An arginine near the end of a helix stands out at this site on a bacterial carboxymuconolactone decarboxylase-like domain-containing protein: all three binding loops (CDRs) of the starting nanobody touch it.

Target: MYYPKIYQKFIKRYPDLFESFKALGHQCRNAGPIPEKYQNLIKLGIAIGGDSRGAVMSGTRKALQSGASPEEIFHTVLLSLTTTGFPNMMGAMALVDEVIRSTSIDGREKDR

Starting binder: EVQLLESGGGEVQPGGSLRLSCAASGFTFSKYVMSWYRQAPGKQREWVSTINIDGGTYYAESVKGRFTISRDNAKNTLYLQMSSLRAEDTAVYYCAKDNSDGFPLFSWLYSWGQGTLVTVKP

Predicted starting complex, target first:
Amino acid sequence: MYYPKIYQKFIKRYPDLFESFKALGHQCRNAGPIPEKYQNLIKLGIAIGGDSRGAVMSGTRKALQSGASPEEIFHTVLLSLTTTGFPNMMGAMALVDEVIRSTSIDGREKDR
Amino acid sequence: EVQLLESGGGEVQPGGSLRLSCAASGFTFSKYVMSWYRQAPGKQREWVSTINIDGGTYYAESVKGRFTISRDNAKNTLYLQMSSLRAEDTAVYYCAKDNSDGFPLFSWLYSWGQGTLVTVKP
Repeated sequence: MYYPKIYQKFIKRYPDLFESFKALGHQCRNAGPIPEKYQNLIKLGIAIGGDSRGAVMSGTRKALQSGASPEEIFHTVLLSLTTTGFPNMMGAMALVDEVIRSTSIDGREKDR
Repeated sequence: EVQLLESGGGEVQPGGSLRLSCAASGFTFSKYVMSWYRQAPGKQREWVSTINIDGGTYYAESVKGRFTISRDNAKNTLYLQMSSLRAEDTAVYYCAKDNSDGFPLFSWLYSWGQGTLVTVKP
């Protein structure tokens, strides 16, 4: 799994904070009955609402890895239309499509 | 014209293995995301596995660890290696081409093969 360089620097600089953040996230995931696939689709929807490129891409990978179909992931993007607006939804659609189509690193530093 | 021809289906005992193939023509195979879907009698078609243009693979939970999707871009062929087969894997298996030049929202945007039948008998 690829992580942006700033994320890698954060982990190295603040390892205890990062471990605490991960532990909290684990507790949140385990606090209720929602299966992992649907947890990941919900968190993808939240990432779309937060308009974060990295979070949308990471959320898409996690959803695929936990067994969500491409159709379920695209449907999650469509559900954001009436909450986040058309431009945000289309941006998320492009990011999700990019992740499903290729496992390459963020294309800004690669030609194509 | 896009053509997708599945083969390799057949009857197998529980715990057995089969390898499905999908011969593709009419498009630049290496540029497209390819998938396997299946449809059991009386059920909706369901997603099985996807392989992207860089060889990244994804699986439905029900088949993860038992099925392996692969592609051979030199032969324009998609594969599904199935092992540890169960009665619930009985279905017609379809090869699907993602229509990457449009929005691949739902299966009606895909190009589909004719299907190959897999029967797992007790």

That arginine is target R101. Numbering runs sequentially along each chain, and residues belong to the binder unless marked as the target's. All structures and binding effects here come from computation, not experiment. Each round mutates the reference, the best design so far.

Problem: D54 hydrogen-bonds to target S102, T103 and S104, F103 packs against target M90 and M93, and Y110 grazes target P70 and E71. What does D54E+F103V+Y110S do?

Solution: It is expected to reduce affinity sharply. No reliable pose emerges; disturbed hydrogen bonds and lost aromatic packing are both plausible causes.

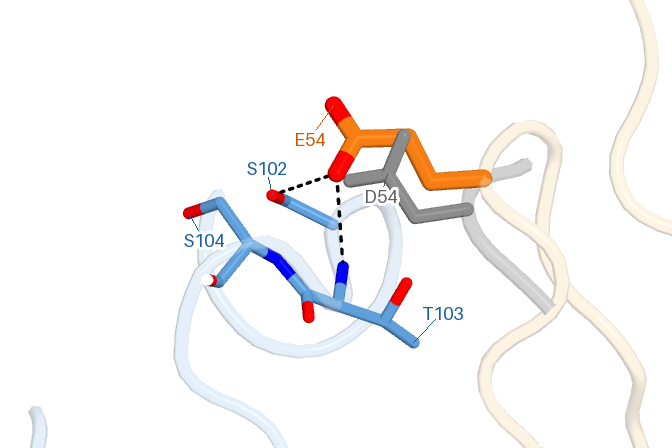
D54E beside target S102, T103 and S104, with the old side chain gray, the new one orange and the target blue. In every panel, a dashed line is a polar contact in that particular model; the text goes by what most predictions agree on, which may be fewer bonds.

Problem: V33 rests against target R101, and S100 hydrogen-bonds to it. How does V33L+D54K+S100G fare?

Solution: Reduced affinity is expected. The binder cannot be placed confidently, though glycine necessarily removes the hydroxyl at position 100.

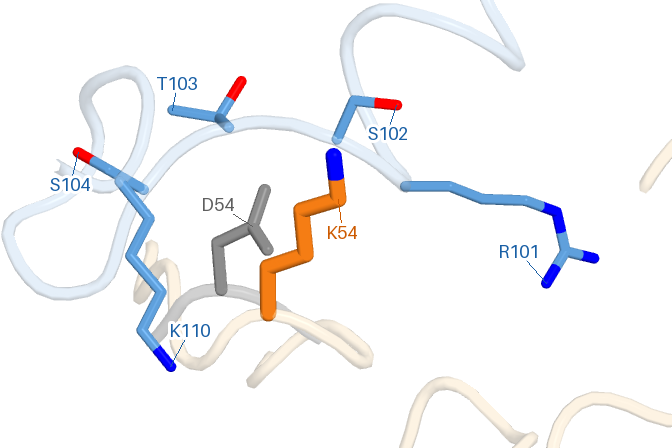
D54K with target R101 to S104 and K110.

Problem: S107 only brushes target E71. What about V33T+D54W+S107M, which also alters the contacts around target R101 and S102?

Solution: Predicted affinity falls steeply. Without a dependable pose, the cause stays open.

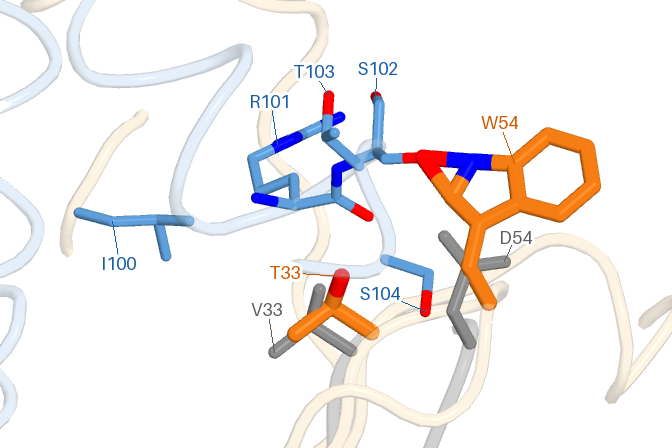
D54W+V33T with target I100 to S104.

Problem: I53 shares a backbone hydrogen bond with target R101 and, like D54, touches target S102. What follows from I53L+D54K?

Solution: The pair is expected to reduce affinity greatly, and there is no trustworthy pose to explain why.

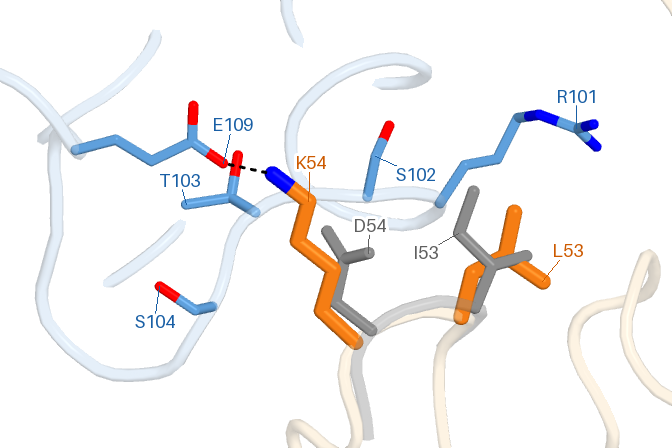
D54K+I53L with target R101 to S104 and E109.

Problem: In CDR2, T57 has no lasting contact, while Y58 leans on target L64. How does T57A+Y58F compare?

Solution: It is expected to enhance affinity and becomes the reference. F58 keeps its contact, T50 gains target P70, and D54 adds packing on target T103. Dropping the hydroxyl may suit the nonpolar leucine, but either mutation could be responsible.

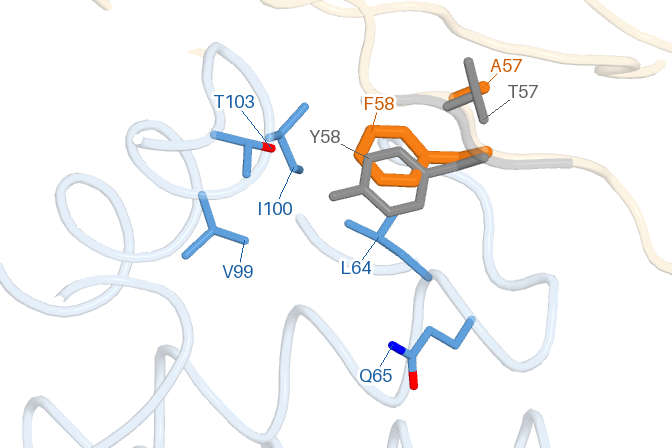
Y58F+T57A with target L64, Q65, V99, I100 and T103.

Problem: G56 lacks a steady partner, and L105 in CDR3 grazes target F74. What does G56A+L105I do?

Solution: Expected affinity drops. A56 reaches target T103, but I105 holds no contact, and CDR2 loses packing at T50, N52 and D54. The added methyl may displace the loop in this setting.

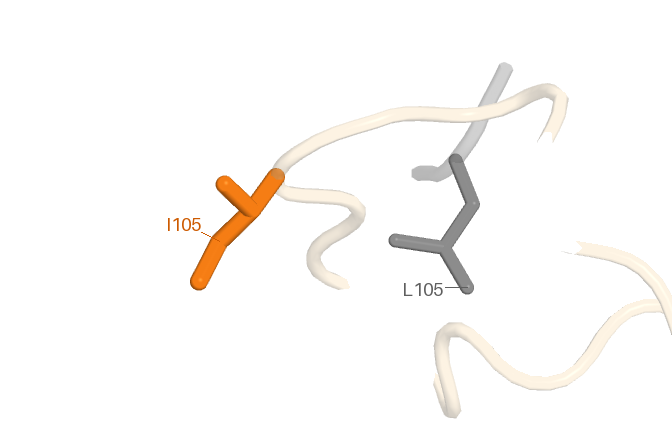
L105I, with the old binder laid onto the new pose and no target residue close enough to draw.

Problem: N52 hydrogen-bonds to target I100 and T103, while F106 lies against target E71, F74, H75 and L78. What about N52S+F106H?

Solution: These mutations are expected to reduce affinity. S52 only packs against target R101, and H106 makes glancing contacts. Serine is probably too short for those bonds, and histidine too polar for that patch.

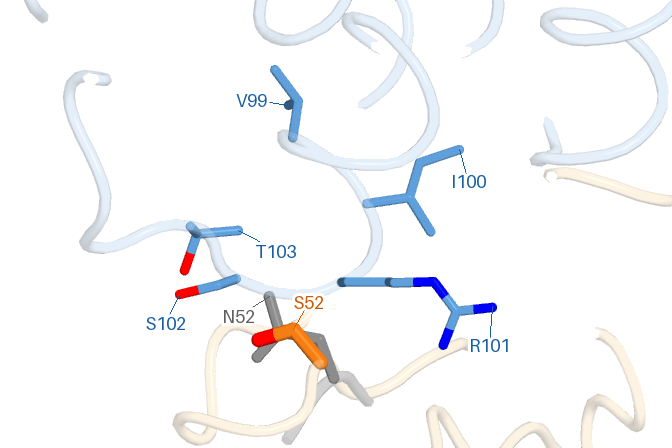
N52S with target V99 to T103.

Problem: I53 still meets target R101 and S102, and L109 has no regular contact. How does I53L+L109D fare?

Solution: A large loss of affinity is predicted, with no settled pose. A charge at position 109 might disturb the folding of CDR3.

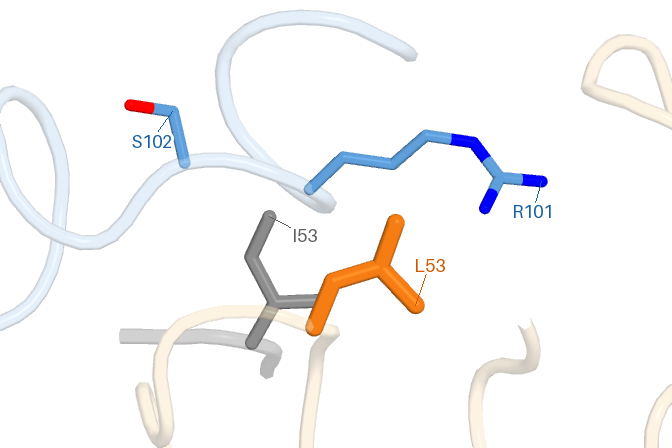
I53L with target R101 and S102.

Problem: I53 and D54 span target R101 to T103, and L105 skims target F74. What does I53L+D54K+L105I do?

Solution: Enhanced affinity is expected, and all three mutations carry forward. L53 and I105 touch only lightly, K54 rests on target S102, F58 gains target T103, and N52 now bonds to that threonine's backbone. I53L+D54K fared badly in round 4, so its effect apparently depends on the surrounding sequence.

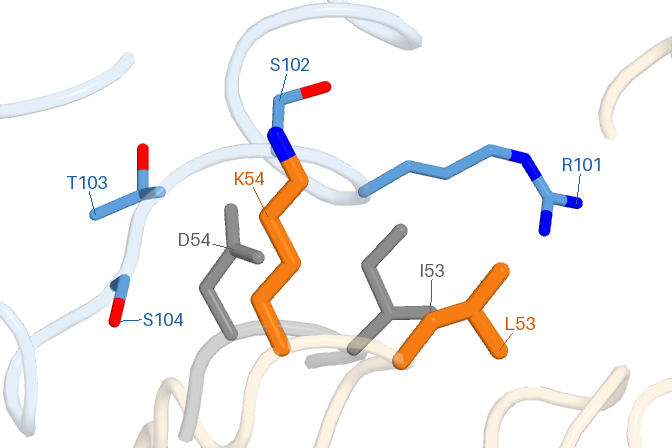
D54K+I53L with target R101 to S104.

Problem: K54 touches target S102, Y59 grazes target L64 and G67, and F106 covers the patch around target F74. What about K54S+Y59E+F106W?

Solution: This set is expected to reduce affinity markedly. The pose shifts: S54 bonds to the backbone of target S102 and E59 forms a salt bridge with target R108, but W106 loses the patch. Tryptophan may be too bulky there.

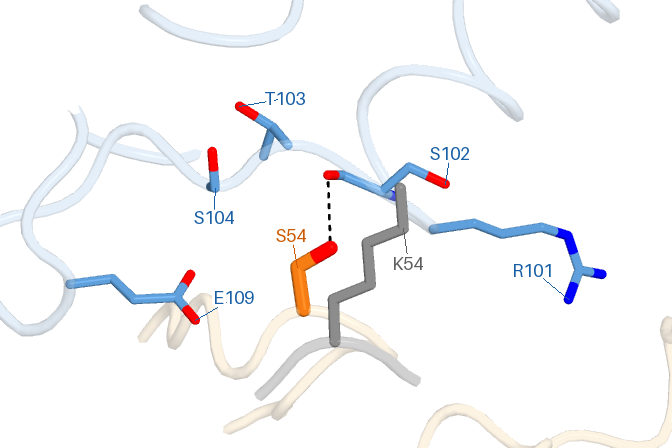
K54S with target R101 to S104 and E109.

Problem: N52 bonds to the backbone of target I100, R101 and T103; G56 skims target T103 to I105, and D98 target R101. What follows from N52Y+G56T+D98Q?

Solution: Predicted affinity plunges, and no pose is dependable. Tyrosine probably cannot reproduce the compact amide's hydrogen bonds.

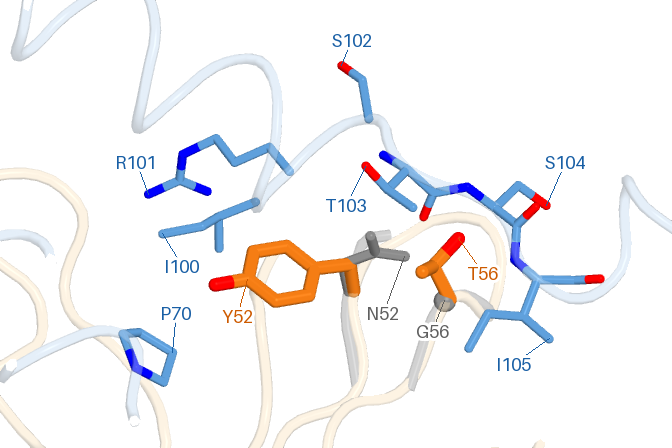
N52Y+G56T laid onto the earlier design's pose, with target P70 and I100 to I105.

Problem: V33 meets target R101, A57 has no steady partner, and F106 holds its patch. How does V33L+A57T+F106H compare?

Solution: Much lower affinity is expected. Contacts at 33 and 57 are unchanged, but H106 merely brushes target E71, and F103 loses target M93. The lost packing seems to outweigh a regained salt bridge between D98 and target R101.

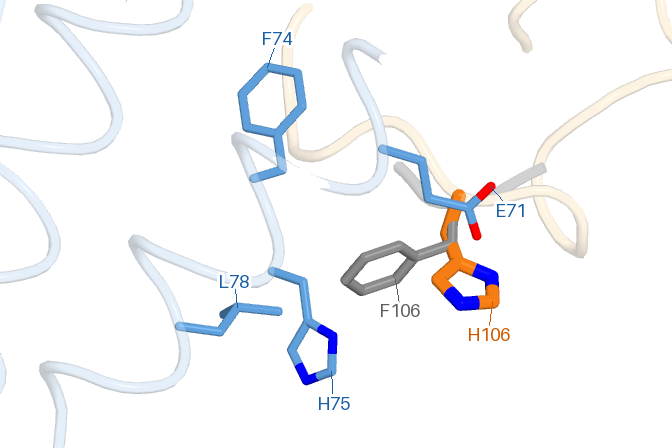
F106H with target E71, F74, H75 and L78.

Problem: T50 sits against target P70, G56 skims target T103 to I105, and D98 hardly reaches target R101. What does T50L+G56A+D98P do?

Solution: It is expected to enhance affinity, giving a new reference. L50 keeps target P70, A56 meets target S104, and L53 gains a backbone bond to target R101, although P98 and S100 let go of that arginine. Leucine plausibly suits the target's nonpolar proline, but no mutation is tested alone.

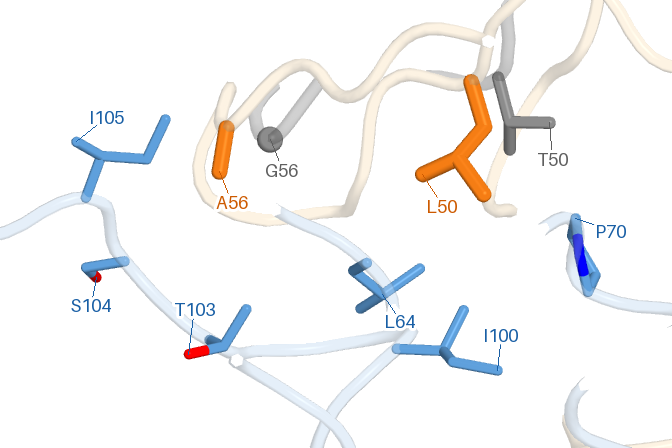
G56A+T50L with target L64, P70, I100 and T103 to I105.

Problem: L53 bonds to target R101, A56 touches target S104, and I105 has no lasting contact. What about L53F+A56G+I105L?

Solution: Expected affinity declines. L105 gains target F74, L78 and M93, but G56 makes only faint contacts, and F53 packs on target R101 and S102 without the backbone bond. The CDR2 losses may dominate.

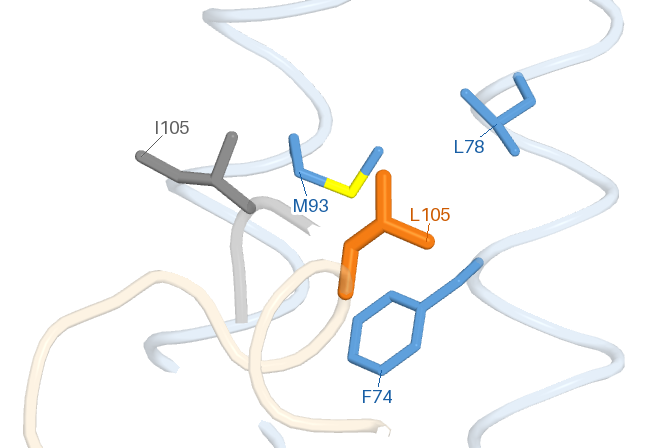
I105L with target F74, L78 and M93, the old binder laid onto the new pose.

Problem: P104 rests on target F74, and S107 has no consistent partner. How does P104Y+S107L fare?

Solution: Affinity is expected to stay about level, so the reference stands. Y104 meets target D97 and I100 while L107 takes over target F74, perhaps an even trade.

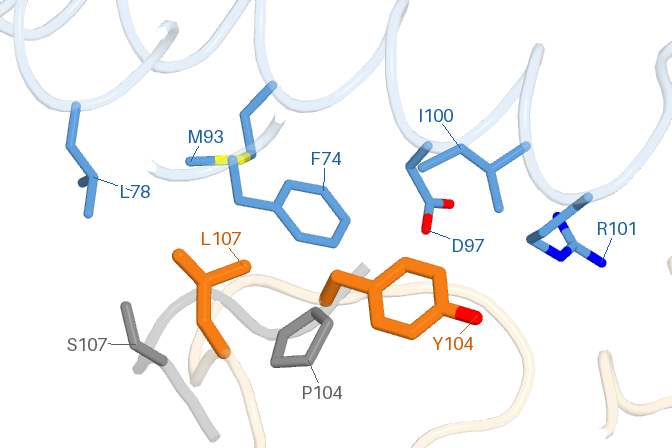
P104Y+S107L with target F74, L78, M93, D97, I100 and R101.

Problem: L50 touches target P70, A57 grazes target I105, and W108 lies against target E71. What follows from L50Y+A57W+W108K?

Solution: The trio is expected to reduce affinity severely. Y50 adds target L64 and I100, and W57 reaches target D106 and G107, but K108 makes no steady contact. Y50 now bonds to the backbone of target I100 while N52 no longer does, which suggests crowding.

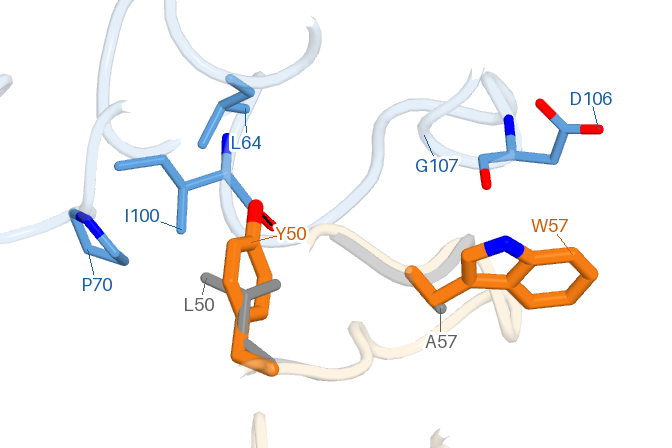
L50Y+A57W with target L64, P70, I100, D106 and G107.

Problem: V33 and L50 meet target R101 and P70 respectively, while D101 has no regular contact. What does V33Q+L50Y+D101Y do?

Solution: Far weaker binding is predicted, with no convincing pose. Tyrosine at 50 is again a suspect, though not an isolated one.

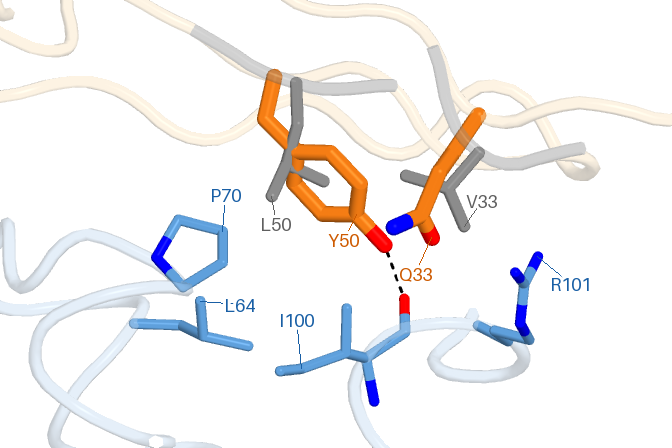
L50Y+V33Q with target L64, P70, I100 and R101.

Problem: F58 spans target L64, Q65 and T103, and G102 lacks a steady partner. How does F58M+G102D compare?

Solution: It is expected to reduce affinity substantially. M58 retains only target L64, and D102 lands near target D97. Lost ring packing and repulsion between the acids may both contribute.

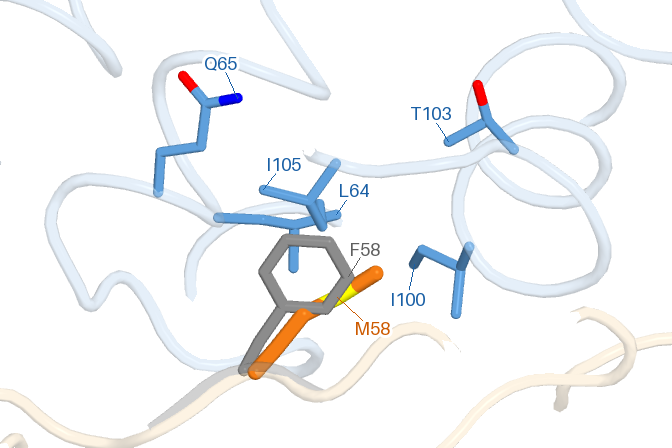
F58M with target L64, Q65, I100, T103 and I105.

The best design comes from round 13. It carries T50L+I53L+D54K+G56A+T57A+Y58F+D98P+L105I, has a confidently modelled interface, and is expected to bind far more strongly than the start.

Final binder: EVQLLESGGGEVQPGGSLRLSCAASGFTFSKYVMSWYRQAPGKQREWVSLINLKGAAFYAESVKGRFTISRDNAKNTLYLQMSSLRAEDTAVYYCAKPNSDGFPIFSWLYSWGQGTLVTVKP

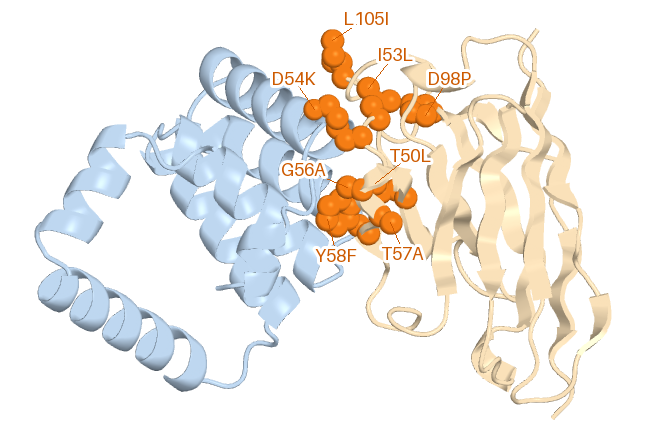
The final complex, with the target pale blue, the binder pale orange and side chains that differ from the start as orange spheres.

The predictions favor a CDR2 fitted closely to target I100 through S104: asparagine at 52 to bond with the backbone, leucine at 53 against target R101, and a small alanine at 56. Position 54 need not be acidic, though lysine succeeds only in some combinations. Leucine at 50 and phenylalanine at 58 cover target P70 and L64, supported by V33 on target R101, Y37 on target E71 and W47 on target A68 to P70. In CDR3, the favored side chains are nonpolar rings: F103, P104 and W108 against target M93, F74 and E71, with phenylalanine retained at 106.

The models argue against replacing N52, and against tyrosine at 50, histidine or tryptophan at 106, and an acid near target D97. All these lessons come from combined mutations, and extra contacts or salt bridges alone do not guarantee higher predicted affinity.